User: Which surface of the target does this nanobody cover? The target is a PAS domain-containing protein from Alphaproteobacteria, possibly just one domain of it.

Target sequence: MTVPLSDNCRWNAVIGADTALTNKQAGRILAYWNDLRGDRMAPPRSEVDPLDLFDFLPHLAMIKTADRGGDFQFSLIGTGLSKIYGLVTRQMVSQVDCWEPTREALEEGLRLCAAAKAPVHGEWGRMKTLKNVDVDIEVVLLPISEDGAEVSRILGFHIMEI

Starting nanobody: QVQLQESGGGLVQAGGSLRLSCTTSGLTLRYYGGSWFRQAPGEEREFVGAIRGGSGRTDYADSVKGRFTISRDNAKNTFYLQMNSLKTEDTAVYYCAADRIGGSRTLSLYDYWGQGTQVTVSS

Folding the sequences together gives this model.
């Protein structure tokens, strides 16, 4: 399922766990998540070890579901993502003071991931950093579940080109 | 320049044991995981097992689970595959591979491969 955003160069799509992504680093993160979950809907948070993702940590965020999937809260944010979102640990995504189309793209992707209980791949062209620098963002959003039924967190991986 | 080199292959009787080593150079194993694949004649390369670089968690193909154990020694930049209770079906060329995350069953994600070492299990 593909959900276009307000601009032709911006979209999020639900993808399968074994989807072949052309960006190799996005593919690595998807494969990691898929191997970790096995045949469950998603792995629990305790199985995601940041040491296994060491080279990717600046590009990762862990985001808790809130308000029964109506909003989300940053729990961890990689240092490379602060250019986009700021220093937002513990902030609700709906309240993040960043460029609005970027926040909207993230919110839509997170809602899609939580509702579909499946990975989301997004390409967000012509976004802006907090310093008003143009950037293209590719994202993979991966569900995390403690009870195997509901998405409790989402692991987000961002690839940025300026 | 990154290189991986397998050693420890050979001929062994069914029911026996063998330990393969994969020595790496040009890598810092702290950030890399490793895996073992094997290929019998006329067949595609298949996953045997993997170990993640950070956590050290292991995963195995069902056909070898309980018989094979992967370990690593970061000080020696070496992965190992301990193979016990060997069967004739385990006869293959064994390859080690490494990538930035490790632990994947997916061949195309691995950046670095060894040249292979032959394991032959006789009845």
């Amino acid at each position: 399922m593909t959900v276009p955003l307000s601009d032709n160069c911006r979209w999020n799509a639900v993808i399968g766990a074994d989807t072949a992504l052309t960006n190799k680093q996005a593919g690595r993160i998807l494969a990691y998540w898929n191997d970790l979950r096995g045949d469950r809907m998603a792995p629990p948070r305790s199985e995601v070890d940041p040491l296994d993702l060491f080279d990717f940590l600046p590009h990762l965020a862990m985001i808790k579901t809130a308000d029964r999937g109506g909003d989300f809260q940053f729990s961890l944010i990689g240092t490379g993502l602060s250019k986009i979102y700021g220093l937002v640990t513990r902030q609700m995504v709906s309240q993040v003071d960043c460029w609005e189309p970027t926040r909207e793209a993230l919110e839509e992707g997170l809602r899609l991931c939580a509702a579909a209980k499946a990975p989301v791949h997004g390409e967000w062209g012509r976004m802006k950093t907090l310093k008003n620098v143009d950037v293209d963002i590719e994202v993979v959003l991966l569900p995390i579940s403690e009870d195997g039924a509901e998405v409790s967190r989402i692991l987000g991986f961002h690839i940025m080109e300026i | 320049q990154v290189q991986l080199q397998e050693s420890g292959g050979g001929l062994v009787q069914a029911g026996g044991s063998l330990r393969l080593s994969c020595t790496t150079s040009g890598l810092t194993l702290r950030y890399y995981g490793g895996s073992w694949f094997r290929q019998a004649p006329g067949e595609e390369r298949e996953f045997v097992g993997a170990i993640r670089g950070g956590s050290g968690r292991t995963d195995y193909a069902d056909s070898v689970k309980g018989r094979f154990t992967i370990s690593r020694d970061n000080a020696k930049n070496t992965f190992y595959l301990q193979m016990n209770s060997l069967k004739t079906e385990d006869t293959a060329v064994y390859y080690c591979a490494a990538d930035r995350i490790g632990g994947s069953r997916t061949l195309s994600l691995y950046d670095y491969w060894g040249q292979g070492t032959q394991v032959t299990v006789s009845s």

Reply: It covers a mostly helical patch. Numbered sequentially along each chain, without an antibody scheme, the target offers basic Lys24 and Arg28, aromatic Tyr32, Phe54 and Phe56, and acidic Asp35, Asp49, Asp52 and Asp55. The binder's CDR1 meets Phe54, CDR2 sits around Asp52, and CDR3 spans Lys24 to Asp35 and reaches Asp55. All structures and binding changes here are computed, with no confirmation by measurement.

User: Does the Asp99Lys/Asp111Ser candidate gain or lose affinity compared with the start?

Reply: It is predicted to lose affinity. Both CDR3 aspartates form salt bridges with target Arg28, and Asp111 also pairs with target Lys24. The candidate cannot be placed reliably, but removing the acids and adding a lysine probably suits this basic patch poorly. The start remains the working design.

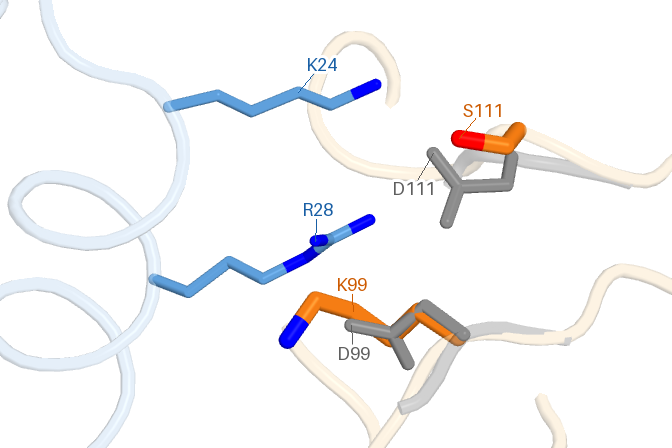
Asp99Lys/Asp111Ser is laid onto the earlier pose, with old side chains gray, new ones orange, and target Lys24 and Arg28 blue. Dashes in these pictures mark polar contacts in a single prediction; a bond that most other predictions lack is treated as absent in the text.

User: What does Leu109Gly do to the interaction?

Reply: It loosens the predicted interaction. In CDR3, Leu109 rests against target Arg28 and hydrogen-bonds to it through the backbone. The new arrangement is uncertain, though glycine has no side chain to pack and may make the loop floppier.

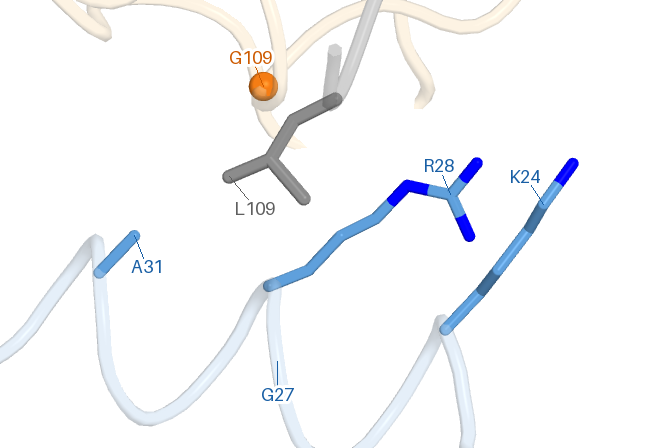
Leu109Gly is shown with target Lys24, Gly27, Arg28 and Ala31.

User: Does Tyr31Leu/Ser108Glu improve or worsen binding?

Reply: It worsens predicted binding. Tyr31 in CDR1 lies against target Phe54, while Ser108 in CDR3 only grazes target Lys24. Losing the aromatic pairing could matter, but there is no dependable structure, and neither mutation is tested alone.

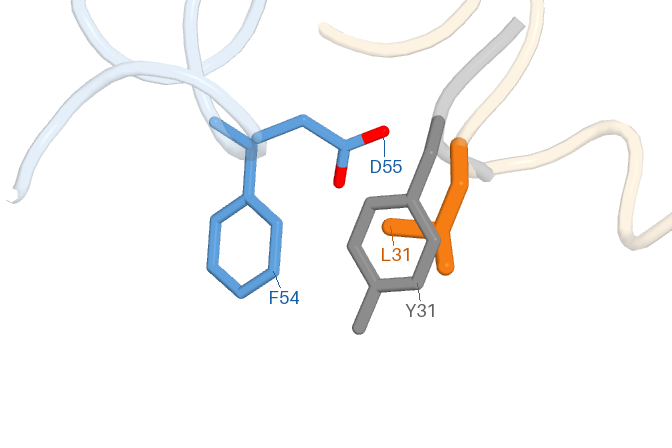
Tyr31Leu is shown with target Phe54 and Asp55.

User: Is Ser104Ile favourable or unfavourable?

Reply: Favourable, by prediction. This CDR3 position trades a hydrogen bond to target Asp35 for packing against target Ala31, and binder Arg100 gains packing against target Asp55. Covering the alanine's small nonpolar surface seems worth more than the polar contact. This becomes the working design.

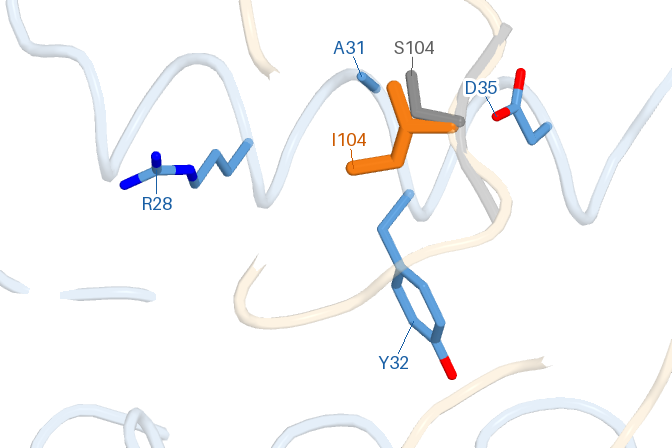
Ser104Ile is shown with target Arg28, Ala31, Tyr32 and Asp35.

User: How would you describe the impact of Thr106Asp/Leu109Ile?

Reply: Positive, the prediction says. In CDR3, position 106 goes from no stable contact to brushing target Ala31. Position 109 gives up packing on target Gly27 and Arg28 and its backbone hydrogen bond, now just skimming Arg28 and Ala31. However, binder Ile101 gains packing on target Ile29, and binder Ile104 on target Tyr32 and Asp35, so the loop may settle better overall. Both mutations are carried forward.

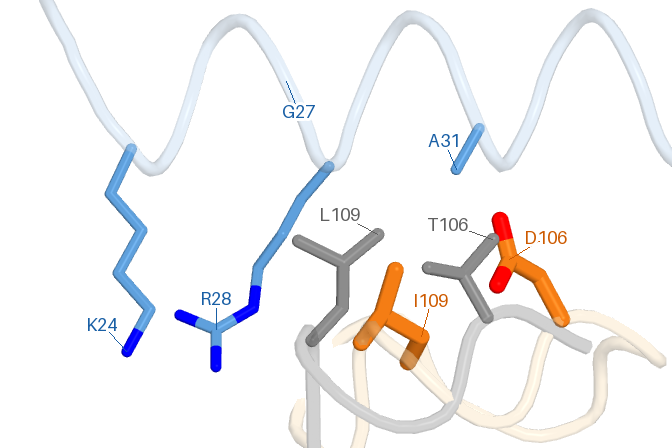
Thr106Asp/Leu109Ile is shown with target Lys24, Gly27, Arg28 and Ala31.

User: Does the nanobody bind better with Tyr31Asp/Gly53Tyr?

Reply: No, it is predicted to bind far worse. Binder position 31 loses its packing on target Phe54. In CDR2, Gly53 grazes target Asp52, and the much larger tyrosine adds only glancing contact with Leu51 and Phe54. Binder Arg52 also loses the salt bridge it makes to target Asp52 in the working design. Either mutation could be responsible.

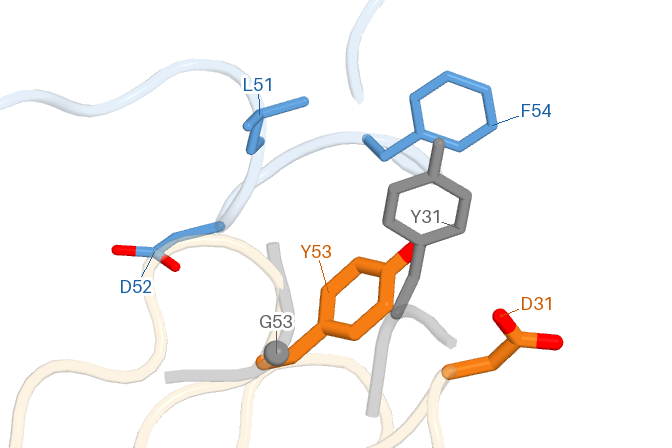
Tyr31Asp/Gly53Tyr is shown with target Leu51, Asp52 and Phe54.

User: Does Ile101Phe/Asp111Glu gain or lose affinity?

Reply: It loses a great deal of predicted affinity. Ile101 in CDR3 nestles among target Arg28, Ile29, Tyr32, Leu53 and Phe56, while binder Asp111 bridges target Lys24 and Arg28. No trustworthy pose emerges. The ring may crowd that pocket, or the longer acid may misalign the salt bridges.

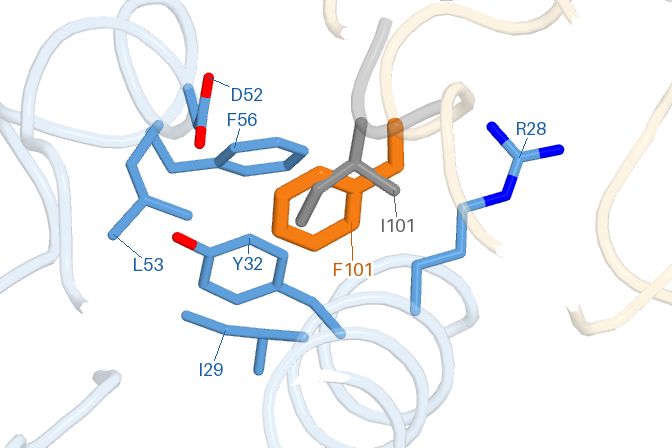
Ile101Phe is shown with target Arg28, Ile29, Tyr32, Leu53 and Phe56.

User: Say what Ile101Leu/Arg105Phe does to the interaction.

Reply: It greatly loosens the modelled interaction. The working design has Ile101 in that pocket and a backbone hydrogen bond from CDR3 Arg105 to target Asp35; the candidate's contacts are unresolved. Leucine matches isoleucine in size, so branching may matter, but so may losing a positive charge near Asp35.

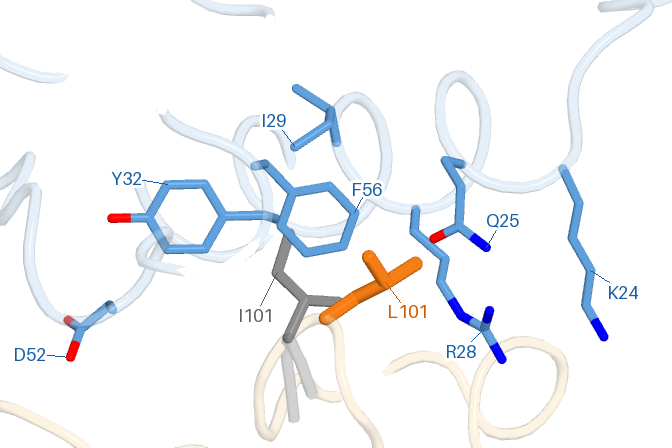
Ile101Leu is laid onto the earlier pose beside target Arg28, Ile29, Tyr32 and Phe56.

User: Can you tell me whether Ile101Trp/Arg105Tyr improves or worsens binding?

Reply: It sharply worsens computed binding. The same pocket packing and backbone bond are at stake, again without a reliable structure. Tryptophan is plausibly too bulky, although its effect cannot be separated from replacing the arginine.

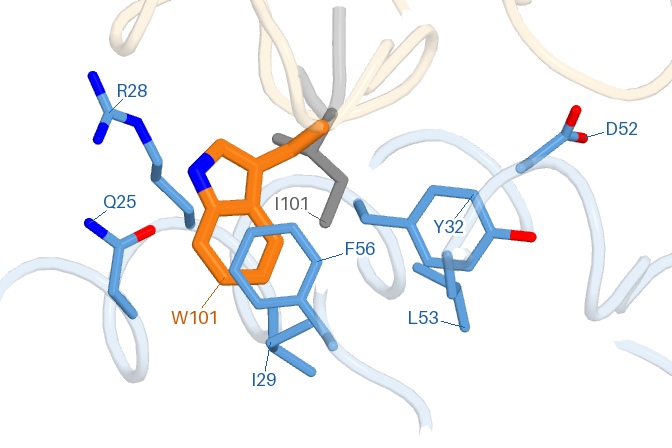
Ile101Trp is laid onto the earlier pose beside target Arg28, Ile29, Tyr32, Leu53 and Phe56.

User: Is Gly54Met/Ser55Arg favourable or unfavourable?

Reply: Unfavourable in the prediction. Both original CDR2 residues hydrogen-bond to target Asp52. Methionine instead packs against target Phe54, arginine forms a salt bridge with target Asp49, and binder Tyr32 picks up target Asp55. Yet those Asp52 hydrogen bonds vanish, along with the salt bridge from binder Arg52, suggesting that holding Asp52 outweighs the additions.

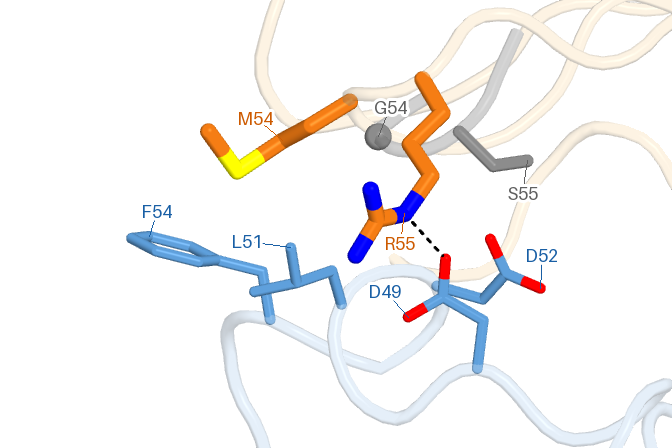
Gly54Met/Ser55Arg is shown with target Asp49, Leu51, Asp52 and Phe54.

User: What is the impact of Gly53Ile?

Reply: It is expected to be negative. Where glycine hardly reaches target Asp52, isoleucine packs against Leu51 and Asp52 and makes a backbone hydrogen bond to the latter. But binder Ser55 loses its hydrogen bonds to Asp52 and its packing on target Asp49, so the local gain apparently displaces a more useful neighbour.

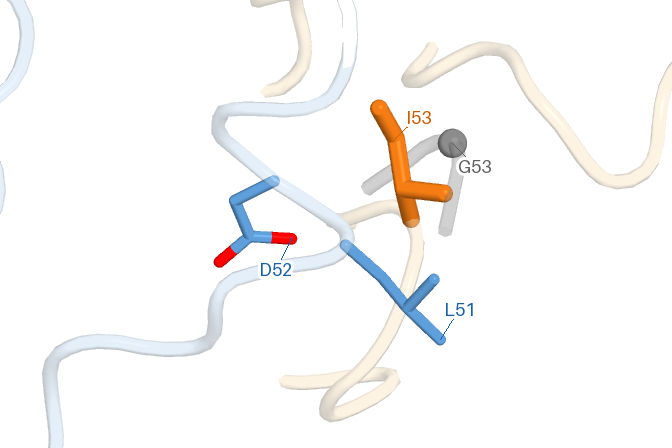
Gly53Ile is shown with target Leu51 and Asp52.

User: Is binding better with Asp99Glu/Arg100Lys?

Reply: Yes, predicted binding is better. Both CDR3 positions keep their salt bridges, to target Arg28 and Asp55 respectively. Glutamate adds packing on Arg28, lysine adds packing on target Phe56, and binder Asp106 settles against target Ala31. The pair seems to refine the fit while preserving charge, and both join the working design.

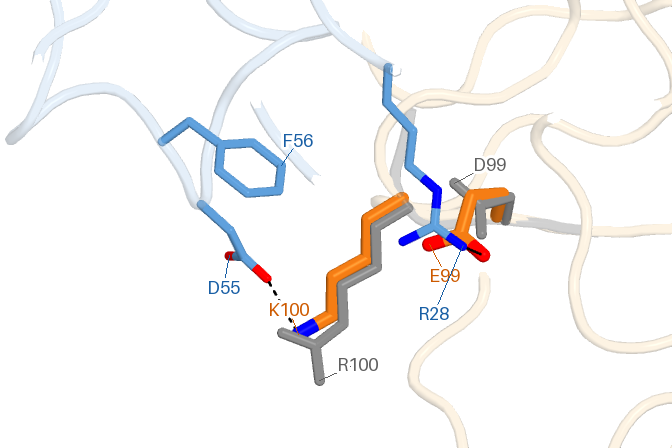
Asp99Glu/Arg100Lys is shown with target Arg28, Asp55 and Phe56.

User: Does the Gly53Ser/Leu107Pro candidate gain or lose affinity?

Reply: Neither; predicted affinity is about conserved. Serine, like glycine, only brushes the target near Asp52, and CDR3 position 107 makes no lasting contact as either residue. The working design stays as it is.

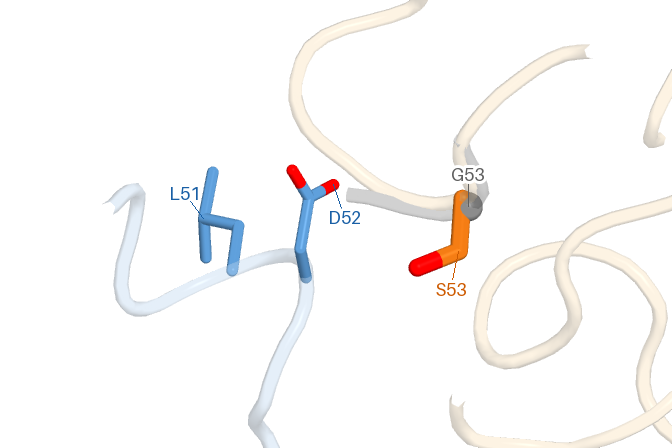
Gly53Ser is shown with target Leu51 and Asp52.

User: What does Ser55Tyr/Gly103Arg do to the interaction?

Reply: It is predicted to loosen it severely. Binder Ser55 lies against target Asp49 and hydrogen-bonds to Asp52, while Gly103 in CDR3 has no persistent contact. The candidate's placement is uncertain. Tyrosine may not fit the serine's niche, or CDR3 may need glycine's flexibility.

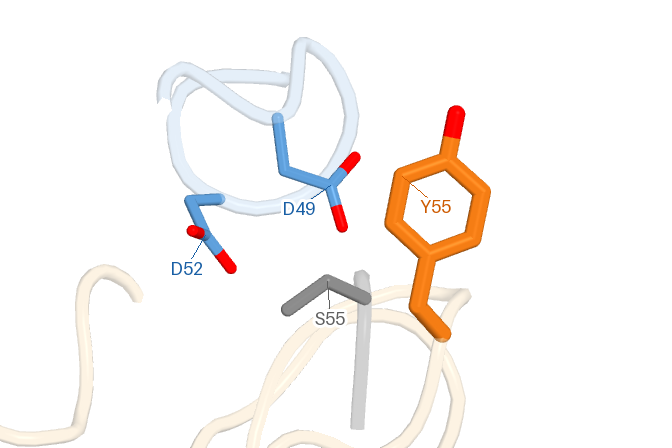
Ser55Tyr is shown with target Asp49 and Asp52.

User: Does Ile104Ser/Asp106Ile improve or worsen binding?

Reply: It makes modelled binding much worse. Binder Ile104 covers target Ala31, Tyr32 and Asp35, and binder Asp106 also rests on Ala31. The new contacts cannot be read with confidence. The loss fits the earlier advantage of isoleucine over serine at 104, though Asp106Ile may contribute.

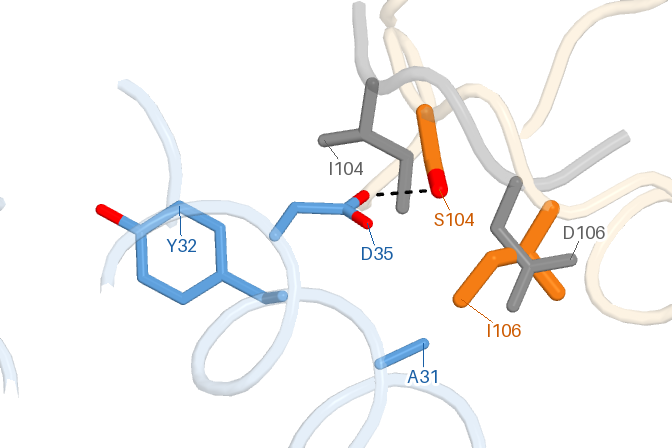
Ile104Ser/Asp106Ile is shown with target Ala31, Tyr32 and Asp35.

User: State whether Glu99Lys/Ile109Leu is favourable or unfavourable.

Reply: Strongly unfavourable, as computed. In the current working design both residues pack against target Arg28, Glu99 with a salt bridge and Ile109 with a backbone hydrogen bond. No convincing pose is available, but the starting design accommodates leucine at 109, so charge reversal beside Arg28 is the likelier cause.

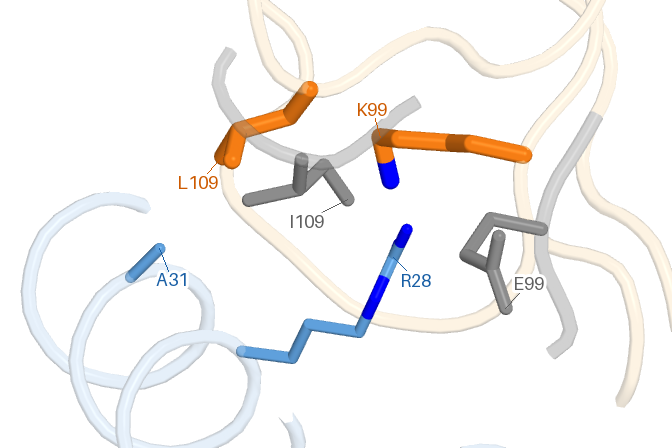
Glu99Lys/Ile109Leu is shown with target Arg28 and Ala31.

User: How would you describe the impact of Arg57Lys/Leu107Pro?

Reply: Negligible, going by the prediction. Arg57 in CDR2 now only skims target Leu36 and Glu47, and lysine similarly skims Ser46 and Glu47. Binder position 107 still has no steady partner. Neither mutation is kept.

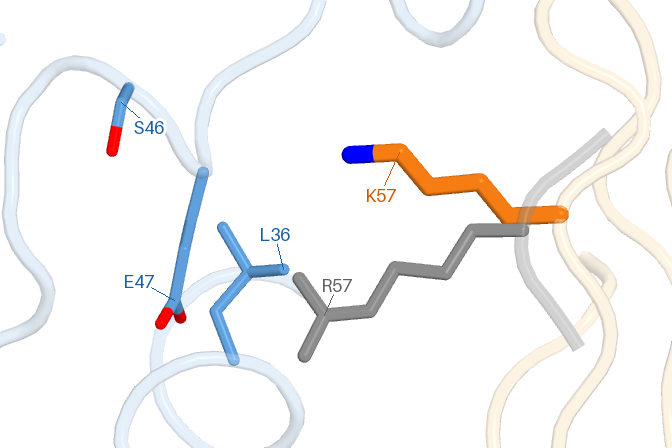
Arg57Lys is shown with target Leu36, Ser46 and Glu47.

User: Does the nanobody bind better with Asp111Gln?

Reply: No, far worse in the prediction. The aspartate's salt bridges to target Lys24 and Arg28 give way to a faint contact with Arg28. Because this mutation comes alone, it points directly to the value of that acid.

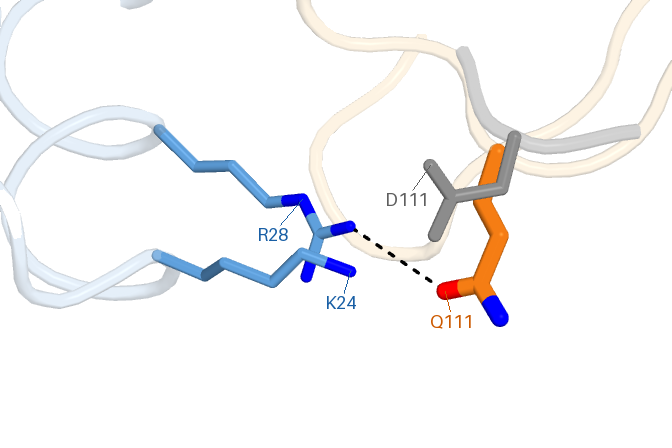
Asp111Gln is shown with target Lys24 and Arg28.

User: Which design comes out best overall?

Reply: The one carrying Asp99Glu/Arg100Lys/Ser104Ile/Thr106Asp/Leu109Ile, all in CDR3. It is predicted to bind far better than the start, with moderate confidence in its modelled interface.

Final sequence: QVQLQESGGGLVQAGGSLRLSCTTSGLTLRYYGGSWFRQAPGEEREFVGAIRGGSGRTDYADSVKGRFTISRDNAKNTFYLQMNSLKTEDTAVYYCAAEKIGGIRDLSIYDYWGQGTQVTVSS

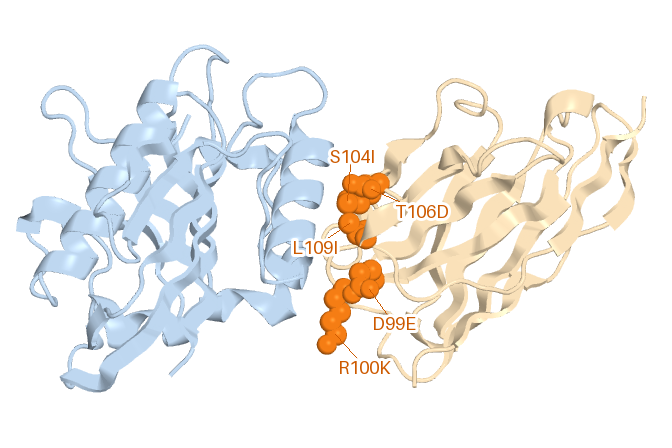
The final complex has the target in pale blue, the binder in pale orange, and side chains that differ from the start as orange spheres.

User: What does this target want from a binder?

Reply: The predictions favour a CDR3 with matched charges around a nonpolar centre. Binder Glu99 and Asp111 hold target Arg28, Asp111 also holds target Lys24, and binder Lys100 pairs with target Asp55. Isoleucines supply the packing: 101 in the pocket by target Ile29, Tyr32 and Phe56, 104 over target Ala31, and 109 against Arg28. Elsewhere, they favour keeping the binder's aromatic Tyr31 on target Phe54, and binder Arg52 with small residues at 53 to 55 around target Asp52.

They argue against removing or reversing the acids at 99 and 111, stripping the side chain from 109, and adding CDR2 bulk that costs bonds to Asp52. Replacing Ile101 also looks risky, although every candidate that does so carries a second mutation.